# Designing a minibinder for a DUF4259 domain-containing protein

The target is a DUF4259 domain-containing protein.

Target sequence: MSEREWQALTQSEEAFMVNSYEIDILAGVWGDLDDADQSRPVKELAGILLTLIDRGWIEVRRVAPWTSPSGEEGFQLGELVPRDQLRAVLEDASNWEYPHDNWIGAVTLAETEAGKEITRRSPEEMAE

Starting binder sequence: SITRLQEKILEKLIRKLESLVDADNSPEAAEHKKIFKKILEEAAKADSDETFEKVIPKIHALLNKLGPGHRFPREDDEAQ

In silico complex, binder last:
Amino acid sequence: MSEREWQALTQSEEAFMVNSYEIDILAGVWGDLDDADQSRPVKELAGILLTLIDRGWIEVRRVAPWTSPSGEEGFQLGELVPRDQLRAVLEDASNWEYPHDNWIGAVTLAETEAGKEITRRSPEEMAE
Amino acid sequence: SITRLQEKILEKLIRKLESLVDADNSPEAAEHKKIFKKILEEAAKADSDETFEKVIPKIHALLNKLGPGHRFPREDDEAQ
Repeated sequence: MSEREWQALTQSEEAFMVNSYEIDILAGVWGDLDDADQSRPVKELAGILLTLIDRGWIEVRRVAPWTSPSGEEGFQLGELVPRDQLRAVLEDASNWEYPHDNWIGAVTLAETEAGKEITRRSPEEMAE
Repeated sequence: SITRLQEKILEKLIRKLESLVDADNSPEAAEHKKIFKKILEEAAKADSDETFEKVIPKIHALLNKLGPGHRFPREDDEAQ
């Protein structure tokens, strides 16, 4: 049952869901992992994340540039990373490192409607 | 009560706000700190999806005032 699956999320899975809701680059996601998860191979983290993506709870996009009409510079969510590229992208350790001054193209978790709904549900609310 | 994920979302956002408020040297710093303290009180009282959804936009609004221009635009930010 989906509520039981939700209650069984590991700390790494929770970090992935939180960072998709709040839209963060993989380096920020990495910073939210505990020491044990930070010691895991990137390939294992990518596999866990792909499971959540395949459930429809998370999507992955790249950072794109944005310039306001007044000339203010910033960032926006760019192109969706297609599923057939996702494994290679997420298994590349460089995508999990802080980009410092080069944010363009950084790999970012983003929310989906299903993931947003999952953050709202609890077993107590379902029982009522 | 709010869900475990909602708690973690608030914890992450509050940590970020605190860092930015602590670094704020603008003329509005005292007002931003006052707003942050109100947000802390409201977040501590959040006990349902409804109260969680009410505090999130207030957090985002203060982040927008404090952050540099590199924050991702959100759908509700554009509607403002």

Every structure and outcome described here is a computed prediction, and none comes from measurement.

## Round 1

Q: What do R4F, Q6R and L13T do to the starting binder?

A: They are predicted to destabilize the complex, so the start remains the working design. In the binder's first helix, F4 still lies against target E14 but cannot form arginine's salt bridge. Positions 6 and 13 keep similar contacts, while the binder shifts and its D49 leaves target R120. The lost charge pair is a plausible cause, though no mutation is tested alone.

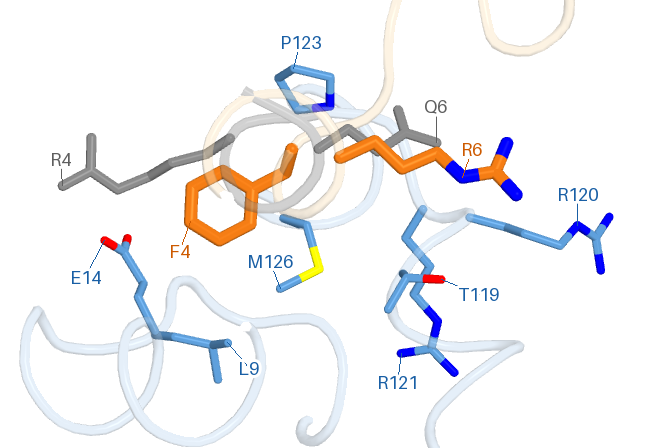
R4F and Q6R, with old side chains in gray, new ones in orange, and target residues including E14, T119 and R120 in blue. Throughout, dashed lines are the polar contacts of just the one model drawn; a bond that most other predictions lack is treated as absent in the text.

## Round 2

Q: How does the binder fare with R4H, I56M and H70L?

A: It underperforms in silico and is set aside. Binder H4 hydrogen-bonds to target E14 in place of the salt bridge, and position 56 stays marginal. Unlike the histidine it replaces, binder L70 settles against target I23, V63, F75 and Q76. This added packing apparently fails to offset the combination's costs.

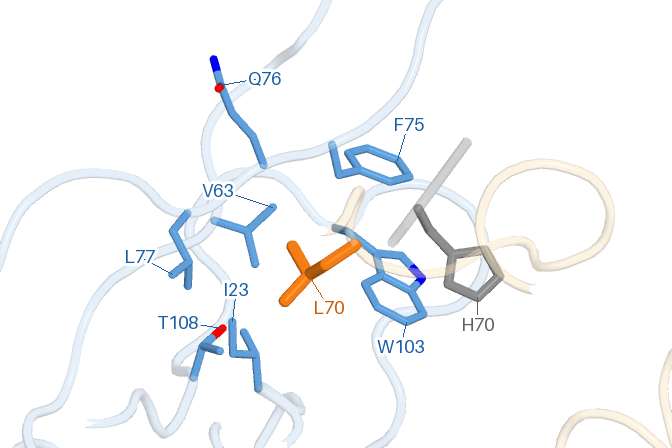
H70L near target I23, V63, F75 and Q76, with the old binder overlaid on the new pose.

## Round 3

Q: What follows from combining L5V, K12Q and I56A?

A: The variant is far less likely to bind, by the model, and is dropped. It cannot be placed reliably, so its contacts are unknown. Previously, binder L5 rests on target E14, M17 and T119, and binder K12 forms salt bridges with target D24 and D32. Shortening the leucine and neutralizing the lysine could both hurt, as could I56A.

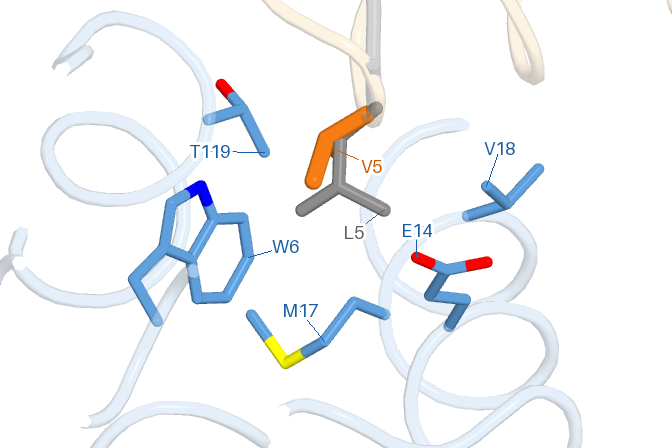
L5V near target E14, M17 and T119, with the variant superimposed on the earlier pose.

## Round 4

Q: What happens with F52Y alone?

A: Affinity is expected to fall sharply, so F52 stays. This phenylalanine in the binder's third helix lies against target Y21, whereas tyrosine finds no lasting contact. The binder shifts, and target E22 loses its hydrogen bond with binder H60 and salt bridge with binder R74. The site may have no room or polar partner for the added hydroxyl.

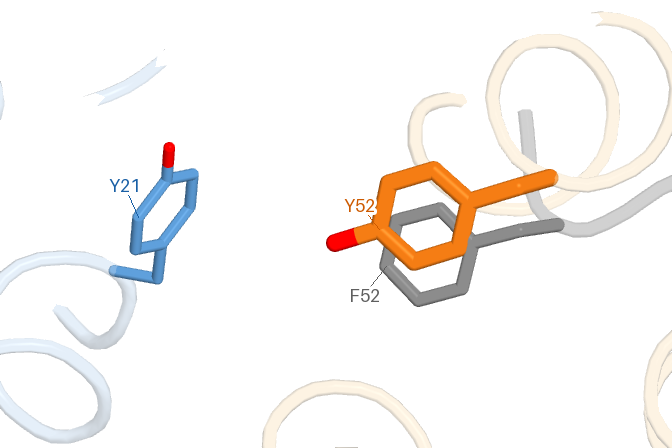
F52Y beside target Y21.

## Round 5

Q: How does H60R, also in the third helix, affect the complex?

A: It is predicted to destabilize it and is not kept. Histidine hydrogen-bonds to target E22, while the longer arginine reaches the backbone of target Y21. The salt bridge to E22 also passes from binder R74 to binder K16. Placement seems to matter more here than extra positive charge.

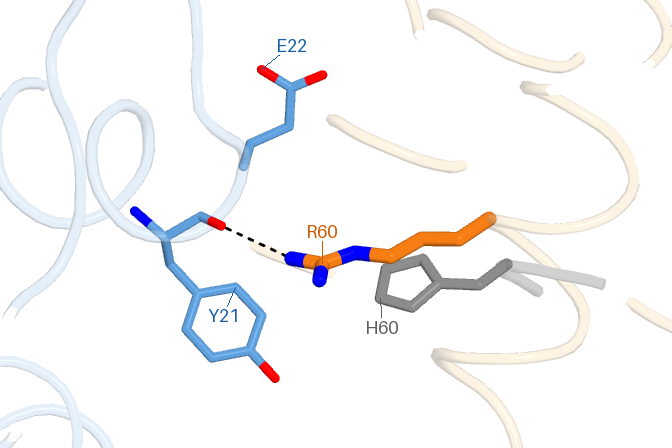
H60R with target Y21 and E22.

## Round 6

Q: What is the effect of I56F?

A: This mutation is expected to reduce affinity, and I56 is retained. Isoleucine only grazes target Y21, and phenylalanine packs against it. However, binder T3 loses its hydrogen bond to the target T119 backbone, and binder L5 loses contact with target E14. The larger ring may gain its contact by disturbing the first helix.

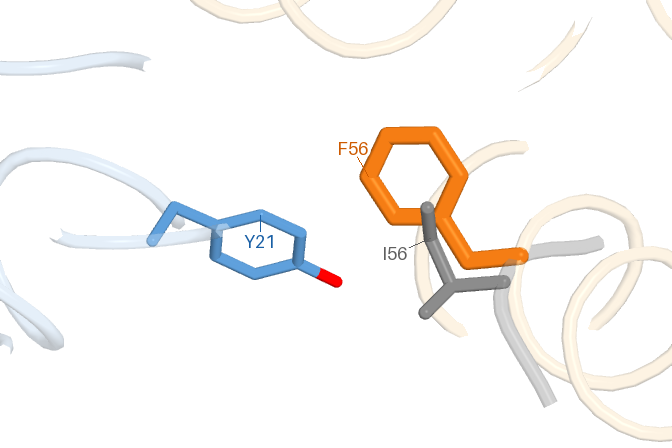
I56F next to target Y21.

## Round 7

Q: What does R4Y do by itself?

A: It underperforms in silico, leaving the working design unchanged. Tyrosine touches target E14 and hydrogen-bonds to it, but the salt bridge is gone. Together with the phenylalanine and histidine variants, this suggests that E14 prefers a positively charged partner.

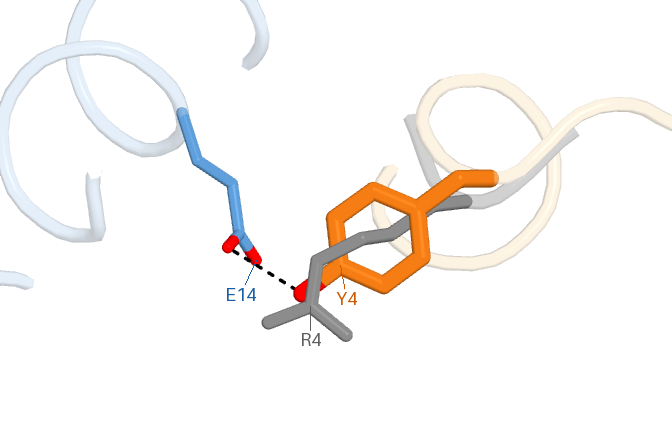
R4Y beside target E14.

## Round 8

Q: How does R74H, in the loop after the third helix, fare?

A: Predicted affinity is about the same, and R74 stays. Histidine gives up arginine's salt bridge to target E22 and hydrogen bond to that residue's backbone. Other contacts may compensate: binder E53 pairs with target R120, and binder H60 leans against E22.

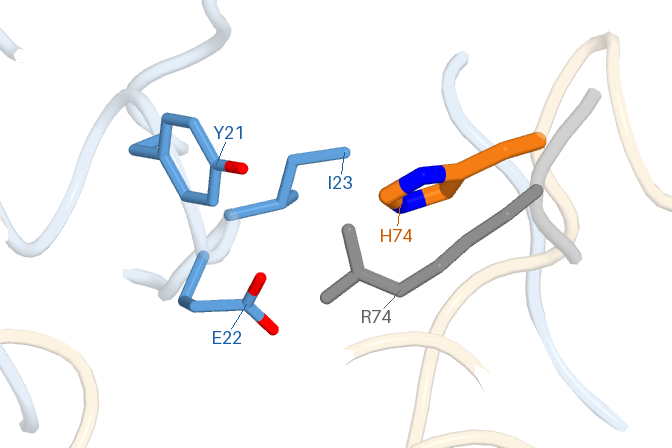
R74H with target Y21, E22 and I23.

## Round 9

Q: What comes of L5I, I9L and D49Q together?

A: They are predicted to destabilize the complex greatly and are discarded. Binder positions 5 and 9 keep their neighbours, with I5 adding target V18. Binder Q49 only brushes target R120, which aspartate lay against, and binder K12 loses its salt bridge to target D24. Poorer charge pairing or altered branching could contribute, but the contacts do not fully explain so large a drop.

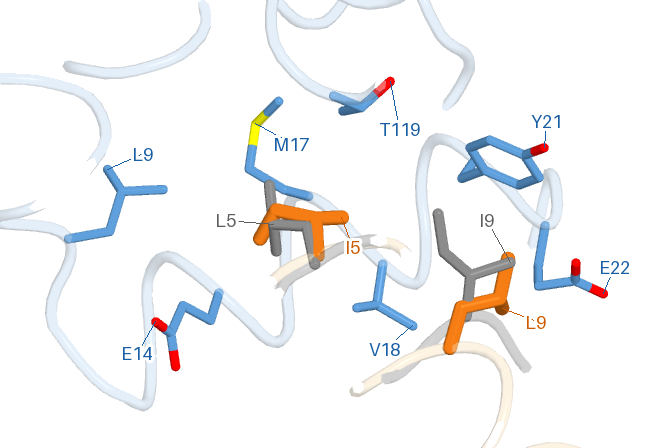
L5I and I9L among target M17, V18, Y21 and E22.

## Round 10

Q: What about Q6R, I9V and F72M?

A: By the model, this variant is less likely to bind, and it is not adopted. Binder R6 hydrogen-bonds to target Y21 but brings positive charge near target R120. Binder V9 keeps isoleucine's partners, while binder M72 trades target F75 for L77. The binder also shifts, losing its T3 hydrogen bond. Repulsion is one possible cause among several.

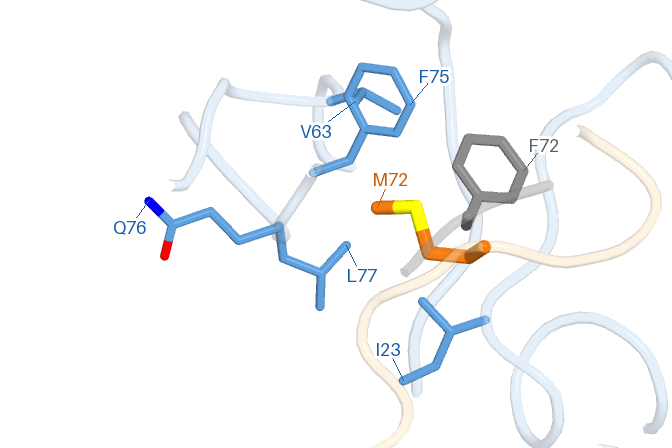
F72M near target I23, V63, F75, Q76 and L77, with the old binder overlaid on the new pose.

## Round 11

Q: What does T3S, just before the first helix, change?

A: It is expected to enhance affinity and joins the working design. Serine keeps the hydrogen bond to the target T119 backbone but sheds threonine's packing against target R120 and R121. Binder S1 gains a hydrogen bond to target E124. Removing a methyl group may let the chain's end settle more comfortably.

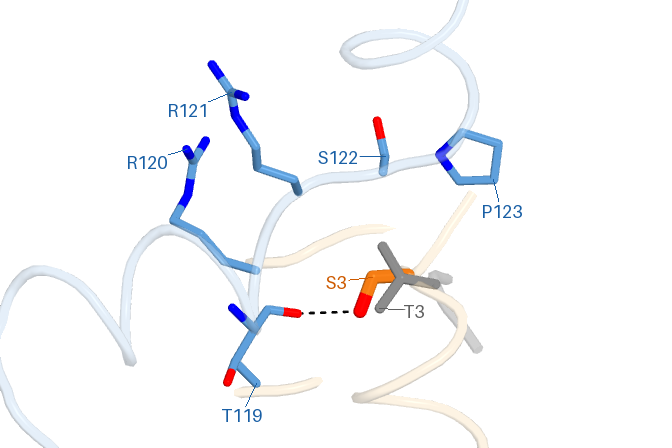
T3S alongside target T119, R120 and R121.

## Round 12

Q: With S3 in place, how does F72K perform?

A: It is roughly level in silico and is not carried forward. Phenylalanine occupies a largely hydrophobic target patch including I23, V63, F75 and W103. Lysine instead lies along target W66 and Q76, and binder positions 70 to 72 gain hydrogen bonds to the target backbone. The loop appears to exchange one workable arrangement for another.

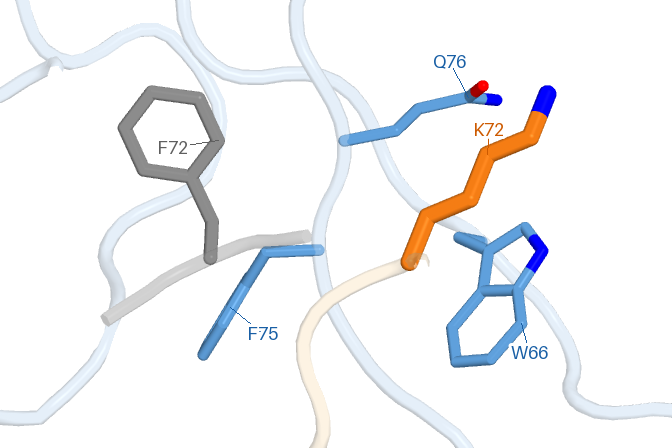
F72K with target W66, F75 and Q76, the old binder being superimposed on the new pose.

## Round 13

Q: What if F72K comes with L13A and L63I?

A: The combination is predicted to stabilize the complex and becomes the working design. Binder K72 again contacts target W66 and Q76 and bonds backbone to backbone with target F75. The small A13 largely withdraws from target E22, while binder I9 and K12 gain contact with it. Binder position 63 has no stable target contact before or after. Since F72K alone changes little, the gain presumably needs L13A, L63I or both, perhaps acting with the lysine.

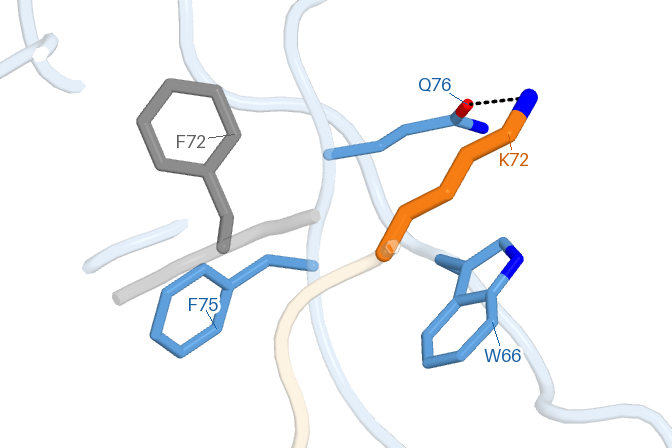
F72K near target W66, F75 and Q76, with the old binder overlaid on the new pose.

## Round 14

Q: What does P73A do in the same loop?

A: Expected affinity hardly moves, and P73 remains. Proline rests against target W66, whereas alanine makes no persistent contact. That interaction appears dispensable, perhaps because neighbouring binder residues also touch W66.

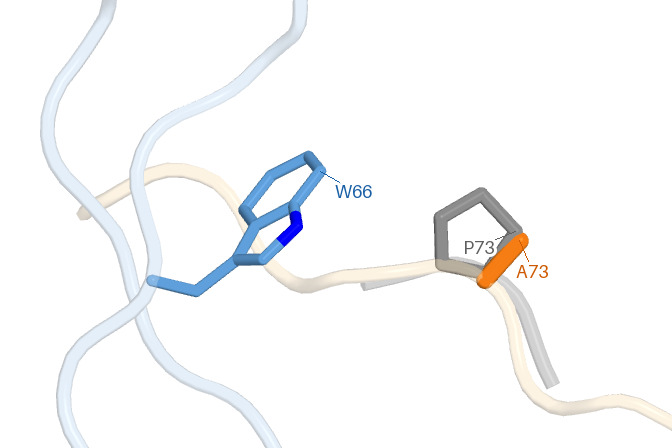
P73A beside target W66.

## Round 15

Q: How does H70L fare on its own?

A: The variant is about as likely to bind, by the model, so H70 stays. Leucine leaves histidine's contacts with target W66 and E72 for the patch around target I23, V63 and F75. Binder K72 loses its contacts, while binder R71 takes over backbone bonding to F75. Gains and losses seem to cancel.

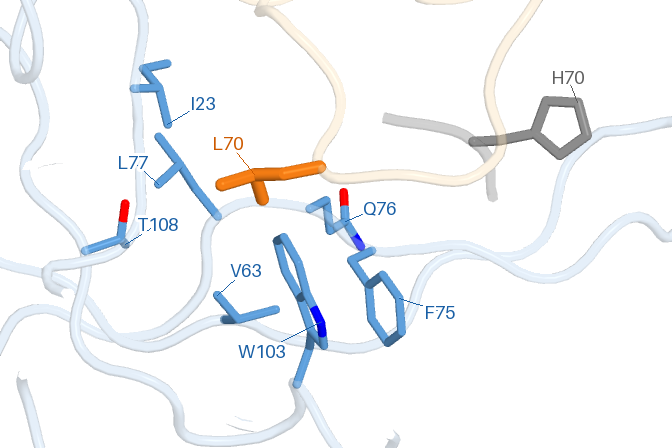
H70L among target I23, V63, F75 and Q76, with the old binder superimposed on the new pose.

## Round 16

Q: What is the result of L5E in the first helix?

A: It is expected to reduce affinity severely and is rejected. Leucine nestles among target L9, E14, M17, I118 and T119. Glutamate instead touches target W6 and sits near the like charge of target E3, while binder S3 loses its hydrogen bond to target T119. A carboxylate is probably too costly to bury in leucine's mostly nonpolar pocket.

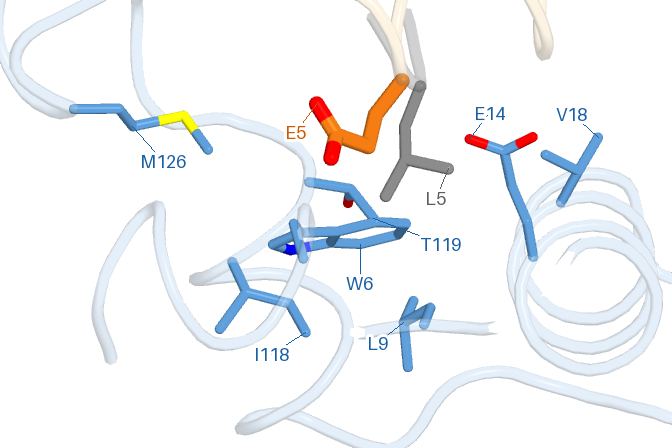
L5E with target W6, L9, E14, I118 and T119.

## What the predictions favor

The best design carries T3S, L13A, L63I and F72K. It far outperforms the start in silico, and its interface is predicted with confidence.

Final binder sequence: SISRLQEKILEKAIRKLESLVDADNSPEAAEHKKIFKKILEEAAKADSDETFEKVIPKIHALINKLGPGHRKPREDDEAQ

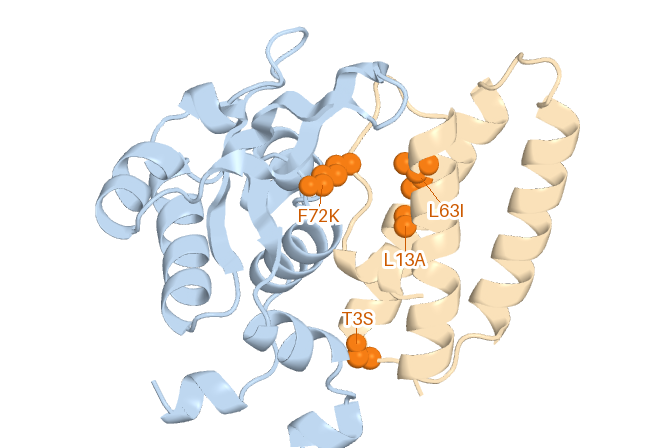
The whole final complex, with the target in pale blue, the binder in pale orange and side chains that differ from the start as orange spheres.

The predictions favor a first helix with nonpolar residues flanked by positive charges. Binder L5 fills the pocket by target M17 and I118, and binder I9 covers target V18 and Y21. Binder R4 pairs with target E14, and binder K12 with target D24 and D32. Serine suits binder position 3, and alanine is accommodated at 13. Evidence for positions 9, 12 and 13 comes only from combined mutations.

In the third helix, the model prefers F52 against target Y21, H60 bonded to target E22, and isoleucine over phenylalanine at 56. Binder D49 pairs with target R120, though its contribution is not isolated. The binder loop from 70 to 74 is more permissive, accepting either hydrophobic packing or backbone hydrogen bonds around target F75.

The predictions argue against negative charge at binder position 5, tyrosine at 52, arginine at 60 and giving up the salt bridge at 4. They also caution against adding a local contact at the expense of the first helix's fit.